# Fitting a helical minibinder to a bacterial protein-L-isoaspartate O-methyltransferase

The site on bacterial protein-L-isoaspartate O-methyltransferase 1 posed a problem of mixed chemistry. Its strands carried hydrophobic side chains close to glutamates and arginines, with serine- and proline-containing loops alongside. A binder had to cover the nonpolar surface without burying a charge that had no partner.

Target sequence: MTLSEADARNLALRALDRLGGPQAVYRSPRHPFSPTGMRVFTLDDVEIRIRYGEISSPAVIELAGYVFEIREDELILLFRPPSP

Starting binder, 94 residues: LPALEELSRLLERIVREDPEARRFRNQLYDLLSAFLGGEVSEREAKQEFYQIIHELRNFFRRKGKPEEYIEMAMDRLKDLFFGYLGEVRRRRRQ

Modelled complex:
């Protein structure tokens, strides 16, 4: 069973809050776990992948087949998993 | 562009193992070219990229590739694609 878009969006917001808010993912890609500035962790048994952004290249969050582009306090849907 | 070269090598290896994957390689090459040439925005390129790799993942599953192989290939493709976006952006600032 896949998450609804609303549930995925809420989970993404909670993941960002854990990291210190949307601004926290626009820092330098000097992340200790990835040479490309990616961070992977689990929230509510869902794997969260975040690729850190820079000023003109917004960060991206992937979870449960959804992909969102992160701008400050806005999540823009880039990809929705197909319905079963 | 080092990410582009690595991405090409990975895609050619994928097609060498499964020639039917040629369509996904071609779609990715077309996308990378369109972005380099300014024909699509970065957001549009990201959207199309994720659509292509979703279909490629399904292709790998139909071919019976182990899940570990598929996840590693997808992760590598993502790393190289985002690396390529960064390379193009830095080049445009010169």
């Amino acid at each position: 069973m896949t998450l609804s878009e609303a549930d995925a969006r809420n989970l993404a917001l909670r993941a960002l809050d854990r990291l210190g808010g949307p601004q926290a993912v626009y820092r330098s890609p000097r992340h200790p776990f990835s040479p490309t500035g990616m961070r992977v962790f689990t929230l509510d048994d869902v794997e969260i992948r975040i690729r850190y952004g820079e000023i003109s290249s917004p960060a991206v969050i992937e979870l449960a087949g959804y992909v969102f582009e992160i701008r400050e306090d806005e999540l823009i849907l880039l990809f929705r998993p197909p319905s079963p | 562009l080092p990410a582009l070269e690595e991405l090409s090598r990975l895609l050619e290896r994928i097609v060498r193992e499964d020639p039917e994957a040629r369509r996904f390689r071609n779609q990715l090459y077309d996308l990378l070219s369109a972005f380099l040439g300014g024909e699509v925005s970065e957001r549009e390129a990201k959207q199309e990229f994720y659509q292509i790799i979703h279909e490629l993942r399904n292709f790998f599953r139909r071919k019976g590739k182990p899940e570990e192989y598929i996840e590693m290939a997808m992760d590598r493709l993502k790393d190289l694609f985002f690396g390529y976006l960064g390379e193009v952006r830095r080049r445009r600032r010169q």

The binder met this site with helices 3 and 4. Each round edited the incumbent, the best design up to that point, and was judged against it. All structures and binding outcomes were computed, and none was measured.

## Round 1: E42Q

The E42Q variant was predicted to bind far less avidly than the incumbent. Binder E42, on helix 3, had hydrogen-bonded to target loop residue S57, and the variant could not be placed reliably on the target. Glutamine can also hydrogen-bond, so the missing charge may have mattered, but this contact did not explain so large a loss.

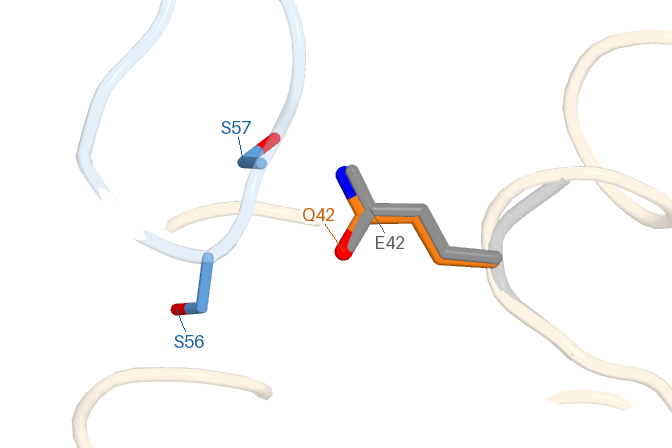
Binder E42Q, overlaid on the earlier pose near target S56 and S57, with the old side chain gray, the new one orange and target residues blue. Throughout, dashed lines are the polar contacts of just the one model drawn; the discussion ignores those that don't recur across predictions.

## Round 2: G86A

With G86A, predicted binding appeared unaffected. Neither glycine nor alanine at this helix 4 position made a lasting contact with the target. Alanine generally suits a helix better, but no benefit showed, and the edit was not kept.

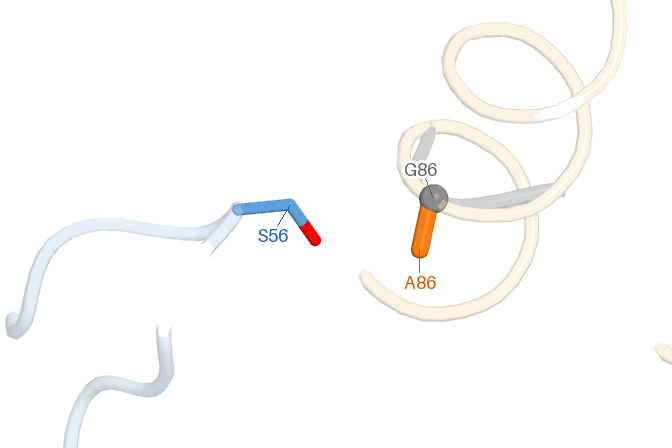
Binder G86A near target S56, with the old binder overlaid on the new pose.

## Round 3: H54R and R89H

H54R and R89H together weakened predicted binding severely. Binder H54, on helix 3, had rested against target F79 and P82, while binder R89, on helix 4, had hydrogen-bonded to target S56, including its backbone. No convincing complex emerged. A charge on a nonpolar patch or a shorter reach toward the loop could each have been responsible.

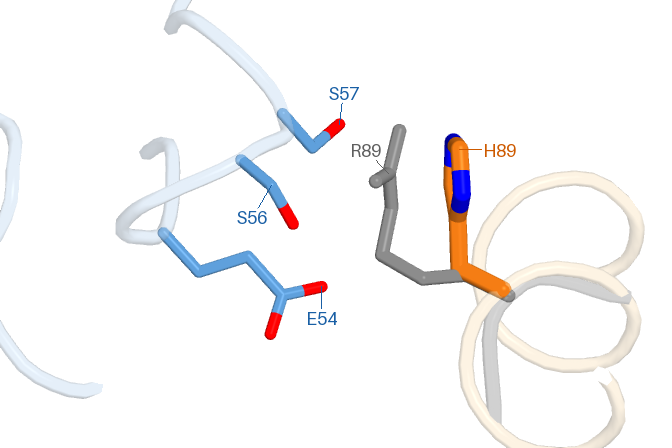
Binder R89H, overlaid on the earlier pose near target E54, S56 and S57.

## Round 4: F82H

The F82H variant performed worse than the incumbent in the prediction. Binder F82, on helix 4, had lain against target R51 and V60, and with histidine the binding mode became uncertain. A smaller, more polar ring was probably a poorer cover for the valine and the arginine's aliphatic stem.

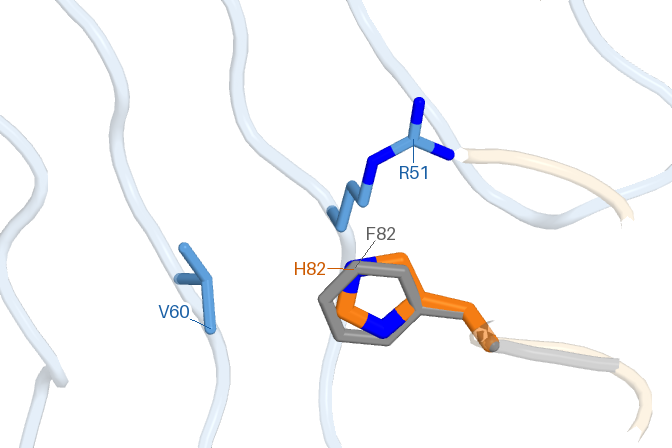
Binder F82H, overlaid on the earlier pose near target R51 and V60.

## Round 5: Y50I, Q51W and F82I

Combining Y50I, Q51W and F82I greatly impaired predicted binding. Binder Y50, on helix 3, had hydrogen-bonded to target E62 while contacting target V67 and F79. Binder Q51 had also touched target F79, and binder F82 had covered target R51 and V60. The variant had no dependable pose. Losing both aromatic rings was a plausible cause, though the added tryptophan could not be cleared.

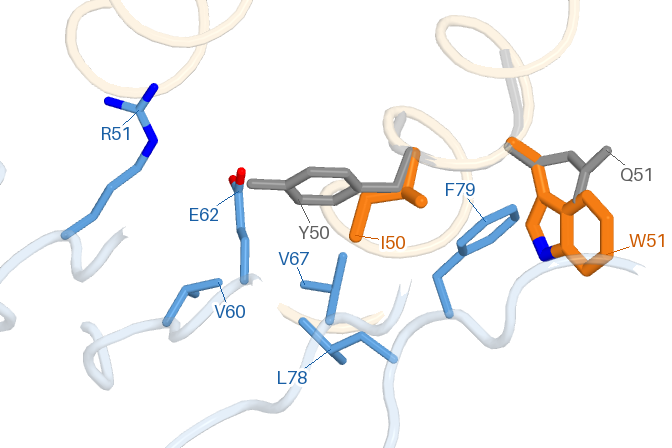
Binder Y50I and Q51W, overlaid on the earlier pose near target E62, V67 and F79.

## Round 6: R43N, H54L and D79T

The variant with R43N, H54L and D79T was expected to bind far less avidly. Binder R43, on helix 3, had formed a salt bridge with target E69 and leaned on target I76 and L78, despite the like charge of target R71 nearby. Binder D79, on helix 4, had paired with target R51. These charges went along with the binder's H54 ring, and the docking became unreliable, with no single edit demonstrably to blame.

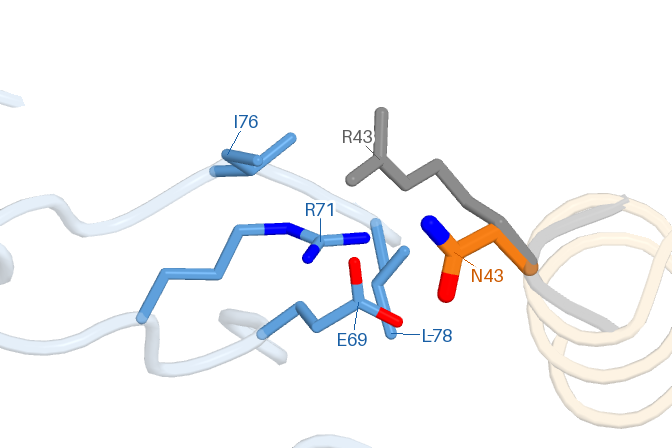
Binder R43N, overlaid on the earlier pose near target E69, R71, I76 and L78.

## Round 7: D79E

With D79E, modelled binding appeared diminished. The binder's aspartate had contacted target T36 and formed a salt bridge with target R51, whereas glutamate only grazed that arginine. The charge was unchanged, so the extra methylene probably carried the carboxylate out of position.

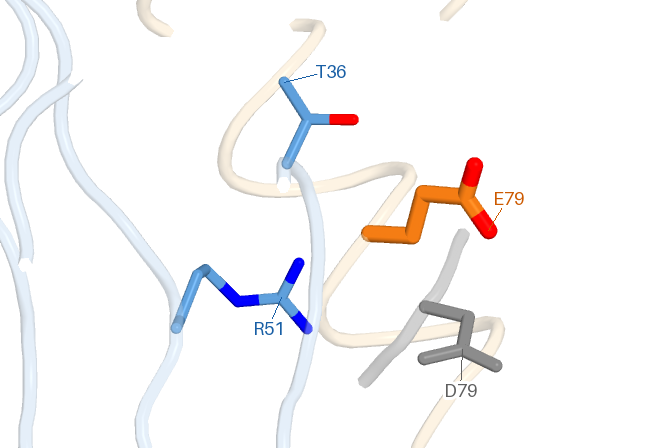
Binder D79E beside target T36 and R51.

## Round 8: Q51N and R93W

Q51N with R93W weakened predicted binding. Binder Q51 had lain against target F79, while binder R93, near the end of helix 4, had only brushed target S56. The variant's placement was uncertain. Asparagine may have been too short to reach the phenyl ring, but its effect could not be separated from the tryptophan's.

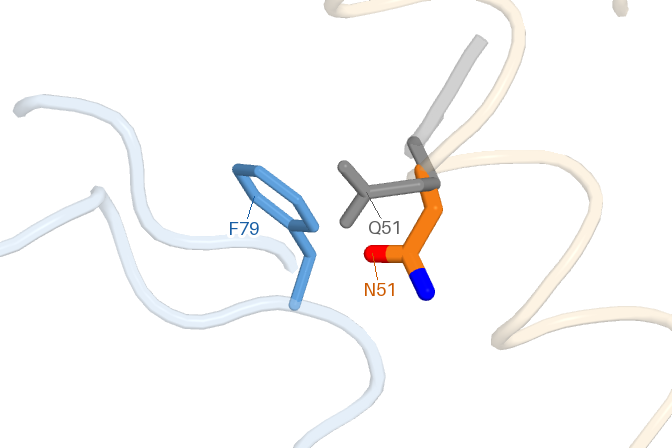
Binder Q51N beside target F79.

## Round 9: K46R

The K46R variant performed far worse than the incumbent in the model. Binder K46, on helix 3, had fitted against target V60 and L78, hydrogen-bonded to the backbone of target P58 and paired with target E69. Arginine kept the charge yet yielded no credible pose, suggesting that its broad guanidinium group fitted this partly hydrophobic spot badly.

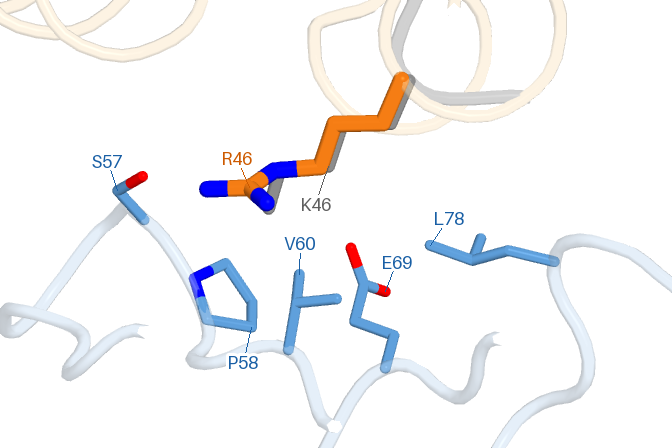
Binder K46R, overlaid on the earlier pose near target P58, V60, E69 and L78.

## Round 10: Q47F, Q51E and K78R

Together, Q47F, Q51E and K78R sharply impaired predicted binding. On helix 3, binder Q47 and Q51 had contacted target L78 and F79, respectively. On helix 4, binder K78 had run alongside target R51 and formed a salt bridge with target E62. With no trustworthy complex to inspect, a bulky ring, an acid beside a hydrophobic residue and a reshaped cation all remained suspects.

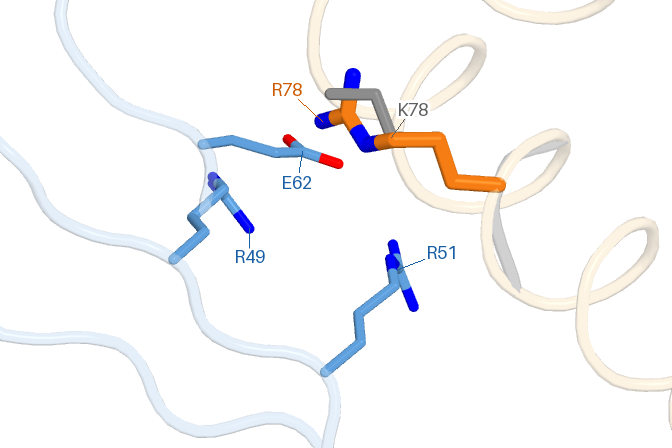
Binder K78R, overlaid on the earlier pose near target R49, R51 and E62.

## Round 11: H54W and G86A

The variant with H54W and G86A was predicted to bind more avidly and became the incumbent. Binder W54 lay against target F79 and P82, as histidine had, while binder A86 still made no consistent contact. Since G86A alone had been neutral, the tryptophan was the likely source of the gain. Its indole presumably offered more nonpolar surface to the phenylalanine and proline rings.

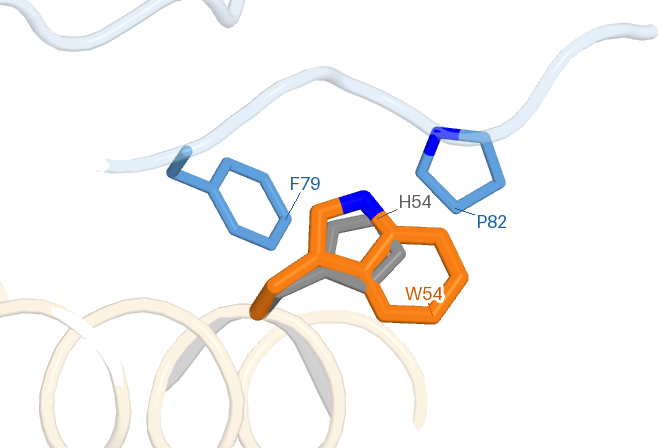
Binder H54W beside target F79 and P82.

## Round 12: E48R, W54N and M74L

With E48R, W54N and M74L, predicted binding appeared diminished. Binder positions 48, on helix 3, and 74, on helix 4, had no persistent target contact before or after. Binder N54 still touched target F79 but no longer reached target P82. That fitted a preference for a large ring here, although indirect effects of the other edits remained possible.

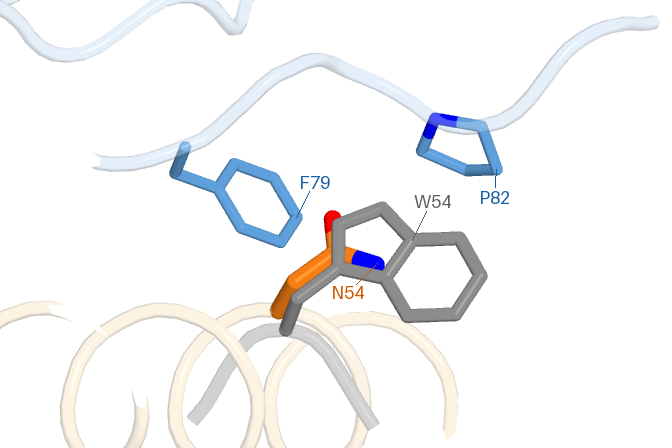
Binder W54N beside target F79 and P82.

## Round 13: Y50A, K78V and R93E

Y50A, K78V and R93E weakened predicted binding drastically. Binder Y50 and K78 had both engaged target E62, by hydrogen bond and salt bridge respectively, whereas binder R93 had hardly met target S56. The pose could no longer be assigned with confidence. Stripping the glutamate of these partners, and target V67 and F79 of their tyrosine cover, was a reasonable explanation.

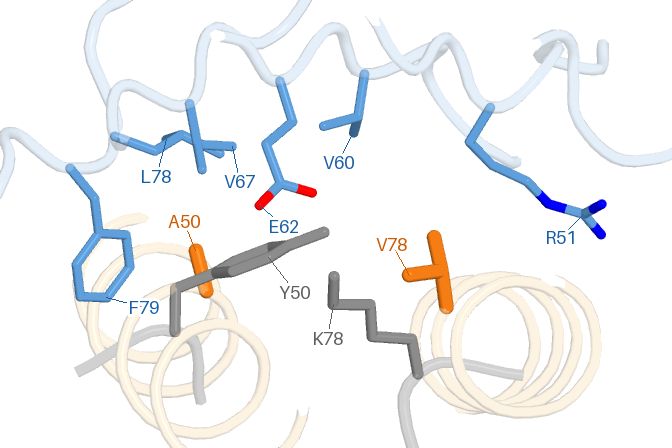
Binder Y50A and K78V near target R51, E62, V67 and F79.

## Round 14: F82H

Tried on the W54-containing incumbent, F82H performed worse in the prediction, as it had earlier. This time the complex could be interpreted: binder H82 kept contact with target R51 but lost target V60. Binder Y50 gained contact with target L78 while letting go of target E62, and binder R43 lost its salt bridge to target E69. The phenylalanine therefore seemed to help seat the wider interface.

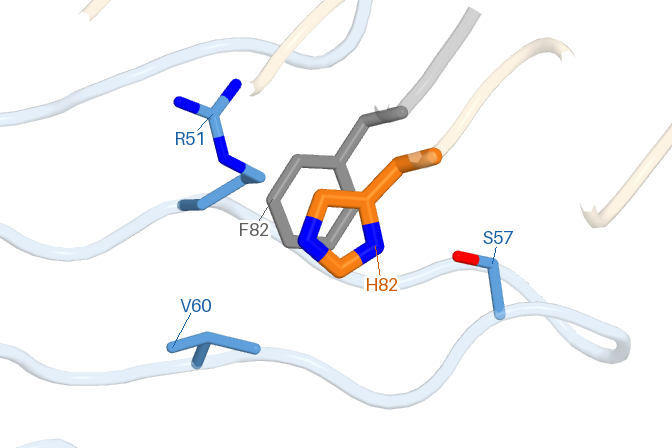
Binder F82H near target R51, S57 and V60.

## Round 15: D79R

D79R impaired predicted binding. The binder's salt bridge to target R51 disappeared, and the new arginine scarcely touched that residue, as might be expected of like charges. Taken with D79E, this suggested that the position needed both a negative charge and aspartate's short reach.

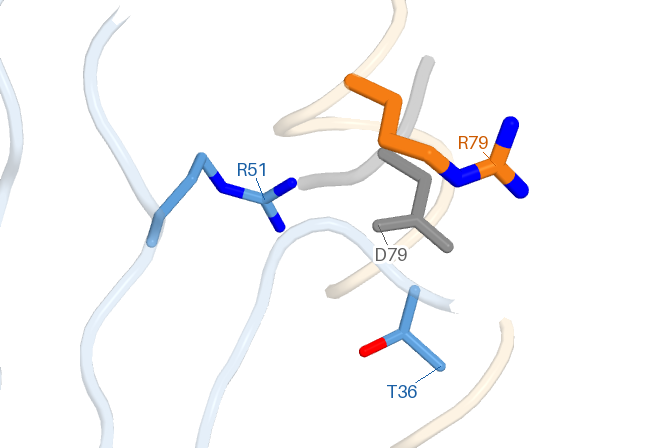
Binder D79R beside target T36 and R51.

## Round 16: Q47R

The Q47R variant was expected to bind more avidly and was carried forward. Binder R47 preserved the glutamine's contact with target L78 and added a hydrogen bond to the backbone of target L77. The hydrogen bond from binder E42 to target S57 also reappeared. Arginine's long stem could apparently lie against the leucine while its tip reached the strand backbone.

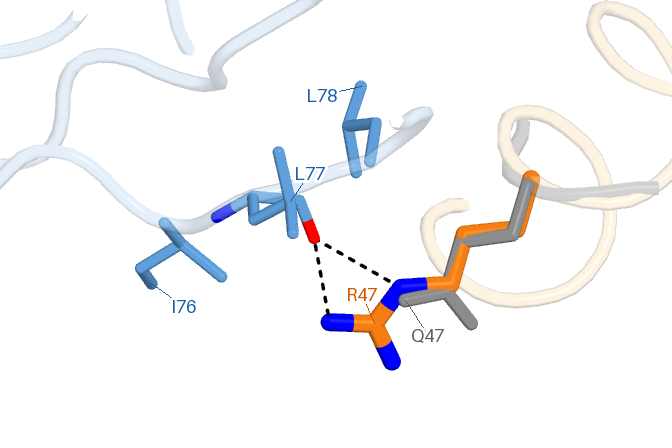
Binder Q47R beside target I76, L77 and L78.

## Round 17: E71D

With E71D, computed binding appeared unaffected, and the incumbent stayed. Neither acid at this position on the binder's helix 4 held a steady contact with the target, so shortening the side chain had little to disturb.

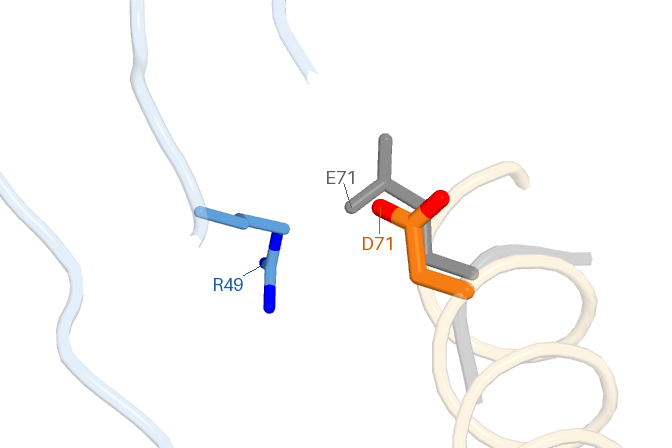
Binder E71D near target R49.

## Round 18: R43N and K46T

R43N with K46T weakened predicted binding greatly. Binder R43 and K46 had each formed a salt bridge with target E69 and contacted target L78, with the arginine also covering target I76. The variant found no reliable docking. The short polar replacements probably left both the glutamate and its hydrophobic neighbours poorly served.

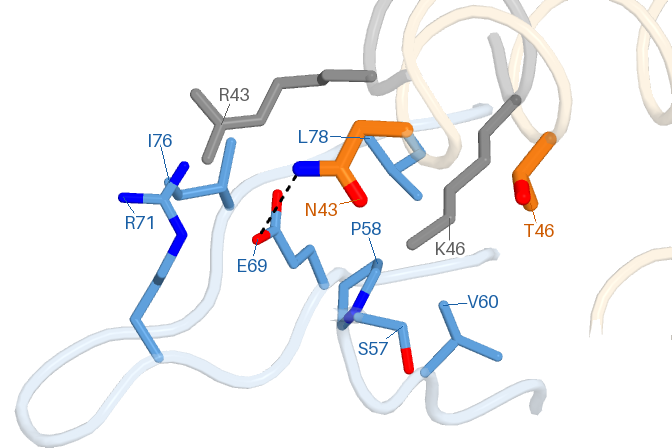
Binder R43N and K46T, overlaid on the earlier pose near target E69, I76 and L78.

## Round 19: K46L, D75S and R89W

The variant with K46L, D75S and R89W performed better than the incumbent in the prediction and replaced it. Binder L46 gave up the salt bridge to target E69 and nestled against target P58 and L78. On helix 4, binder S75 lost the aspartate's salt bridge to target R49 and only skimmed target R51. Binder R89 had by then been bonding with target E54 and S57, whereas W89 lay against target I55 and S56.

Elsewhere, binder E42 traded its hydrogen bond to target S57 for contact with target P58, and binder R43 left target L78 but still paired with target E69. New hydrophobic packing may have outweighed the lost polar contacts, though no edit could be credited individually.

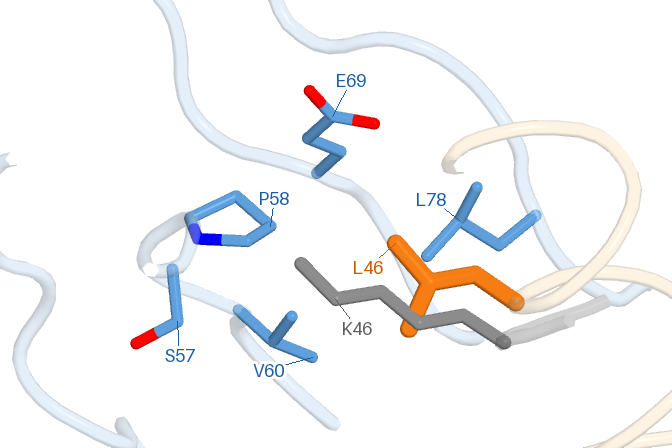
Binder K46L near target P58, V60, E69 and L78.

## What this target wants from a binder

The best design came from round 19 and carried K46L, Q47R, H54W, D75S, G86A and R89W. It was predicted to bind far better than the starting binder, with a confidently modelled interface.

Final binder: LPALEELSRLLERIVREDPEARRFRNQLYDLLSAFLGGEVSEREALREFYQIIWELRNFFRRKGKPEEYIEMAMSRLKDLFFGYLAEVWRRRRQ

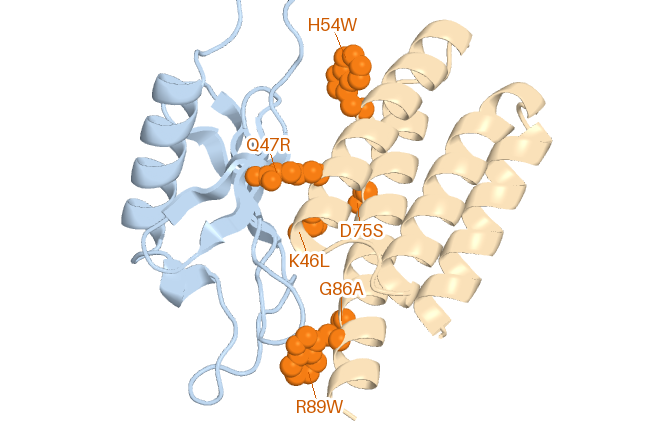
The final complex, with the target pale blue, the binder pale orange and side chains that differ from the start as orange spheres.

The predictions favored aromatic cover for the target's nonpolar surface, most clearly binder W54 on target F79 and P82, and binder F82 on target R51 and V60. Binder Y50 combined such cover with a hydrogen bond to target E62, and binder Q51 flanked target F79, though both were only ever edited in combination. Binder L46 and W89 supplied hydrophobic contacts to the loop around target I55 and P58, and were favored as a package with S75.

Among charged residues, the models preferred aspartate at binder position 79, facing target R51, and arginine at binder position 47, reaching the backbone of target L77. The best design also retained binder R43 against target E69 and binder K78 against target E62, while doing without the salt bridges from binder positions 46, 75 and 89.

The predictions argued against shrinking the aromatic residues, reversing the charge at binder position 79, or removing both of the binder's partners for target E62 or E69. They also cautioned against assuming that conservative edits are safe, since E42Q, K46R and D79E each lowered predicted binding.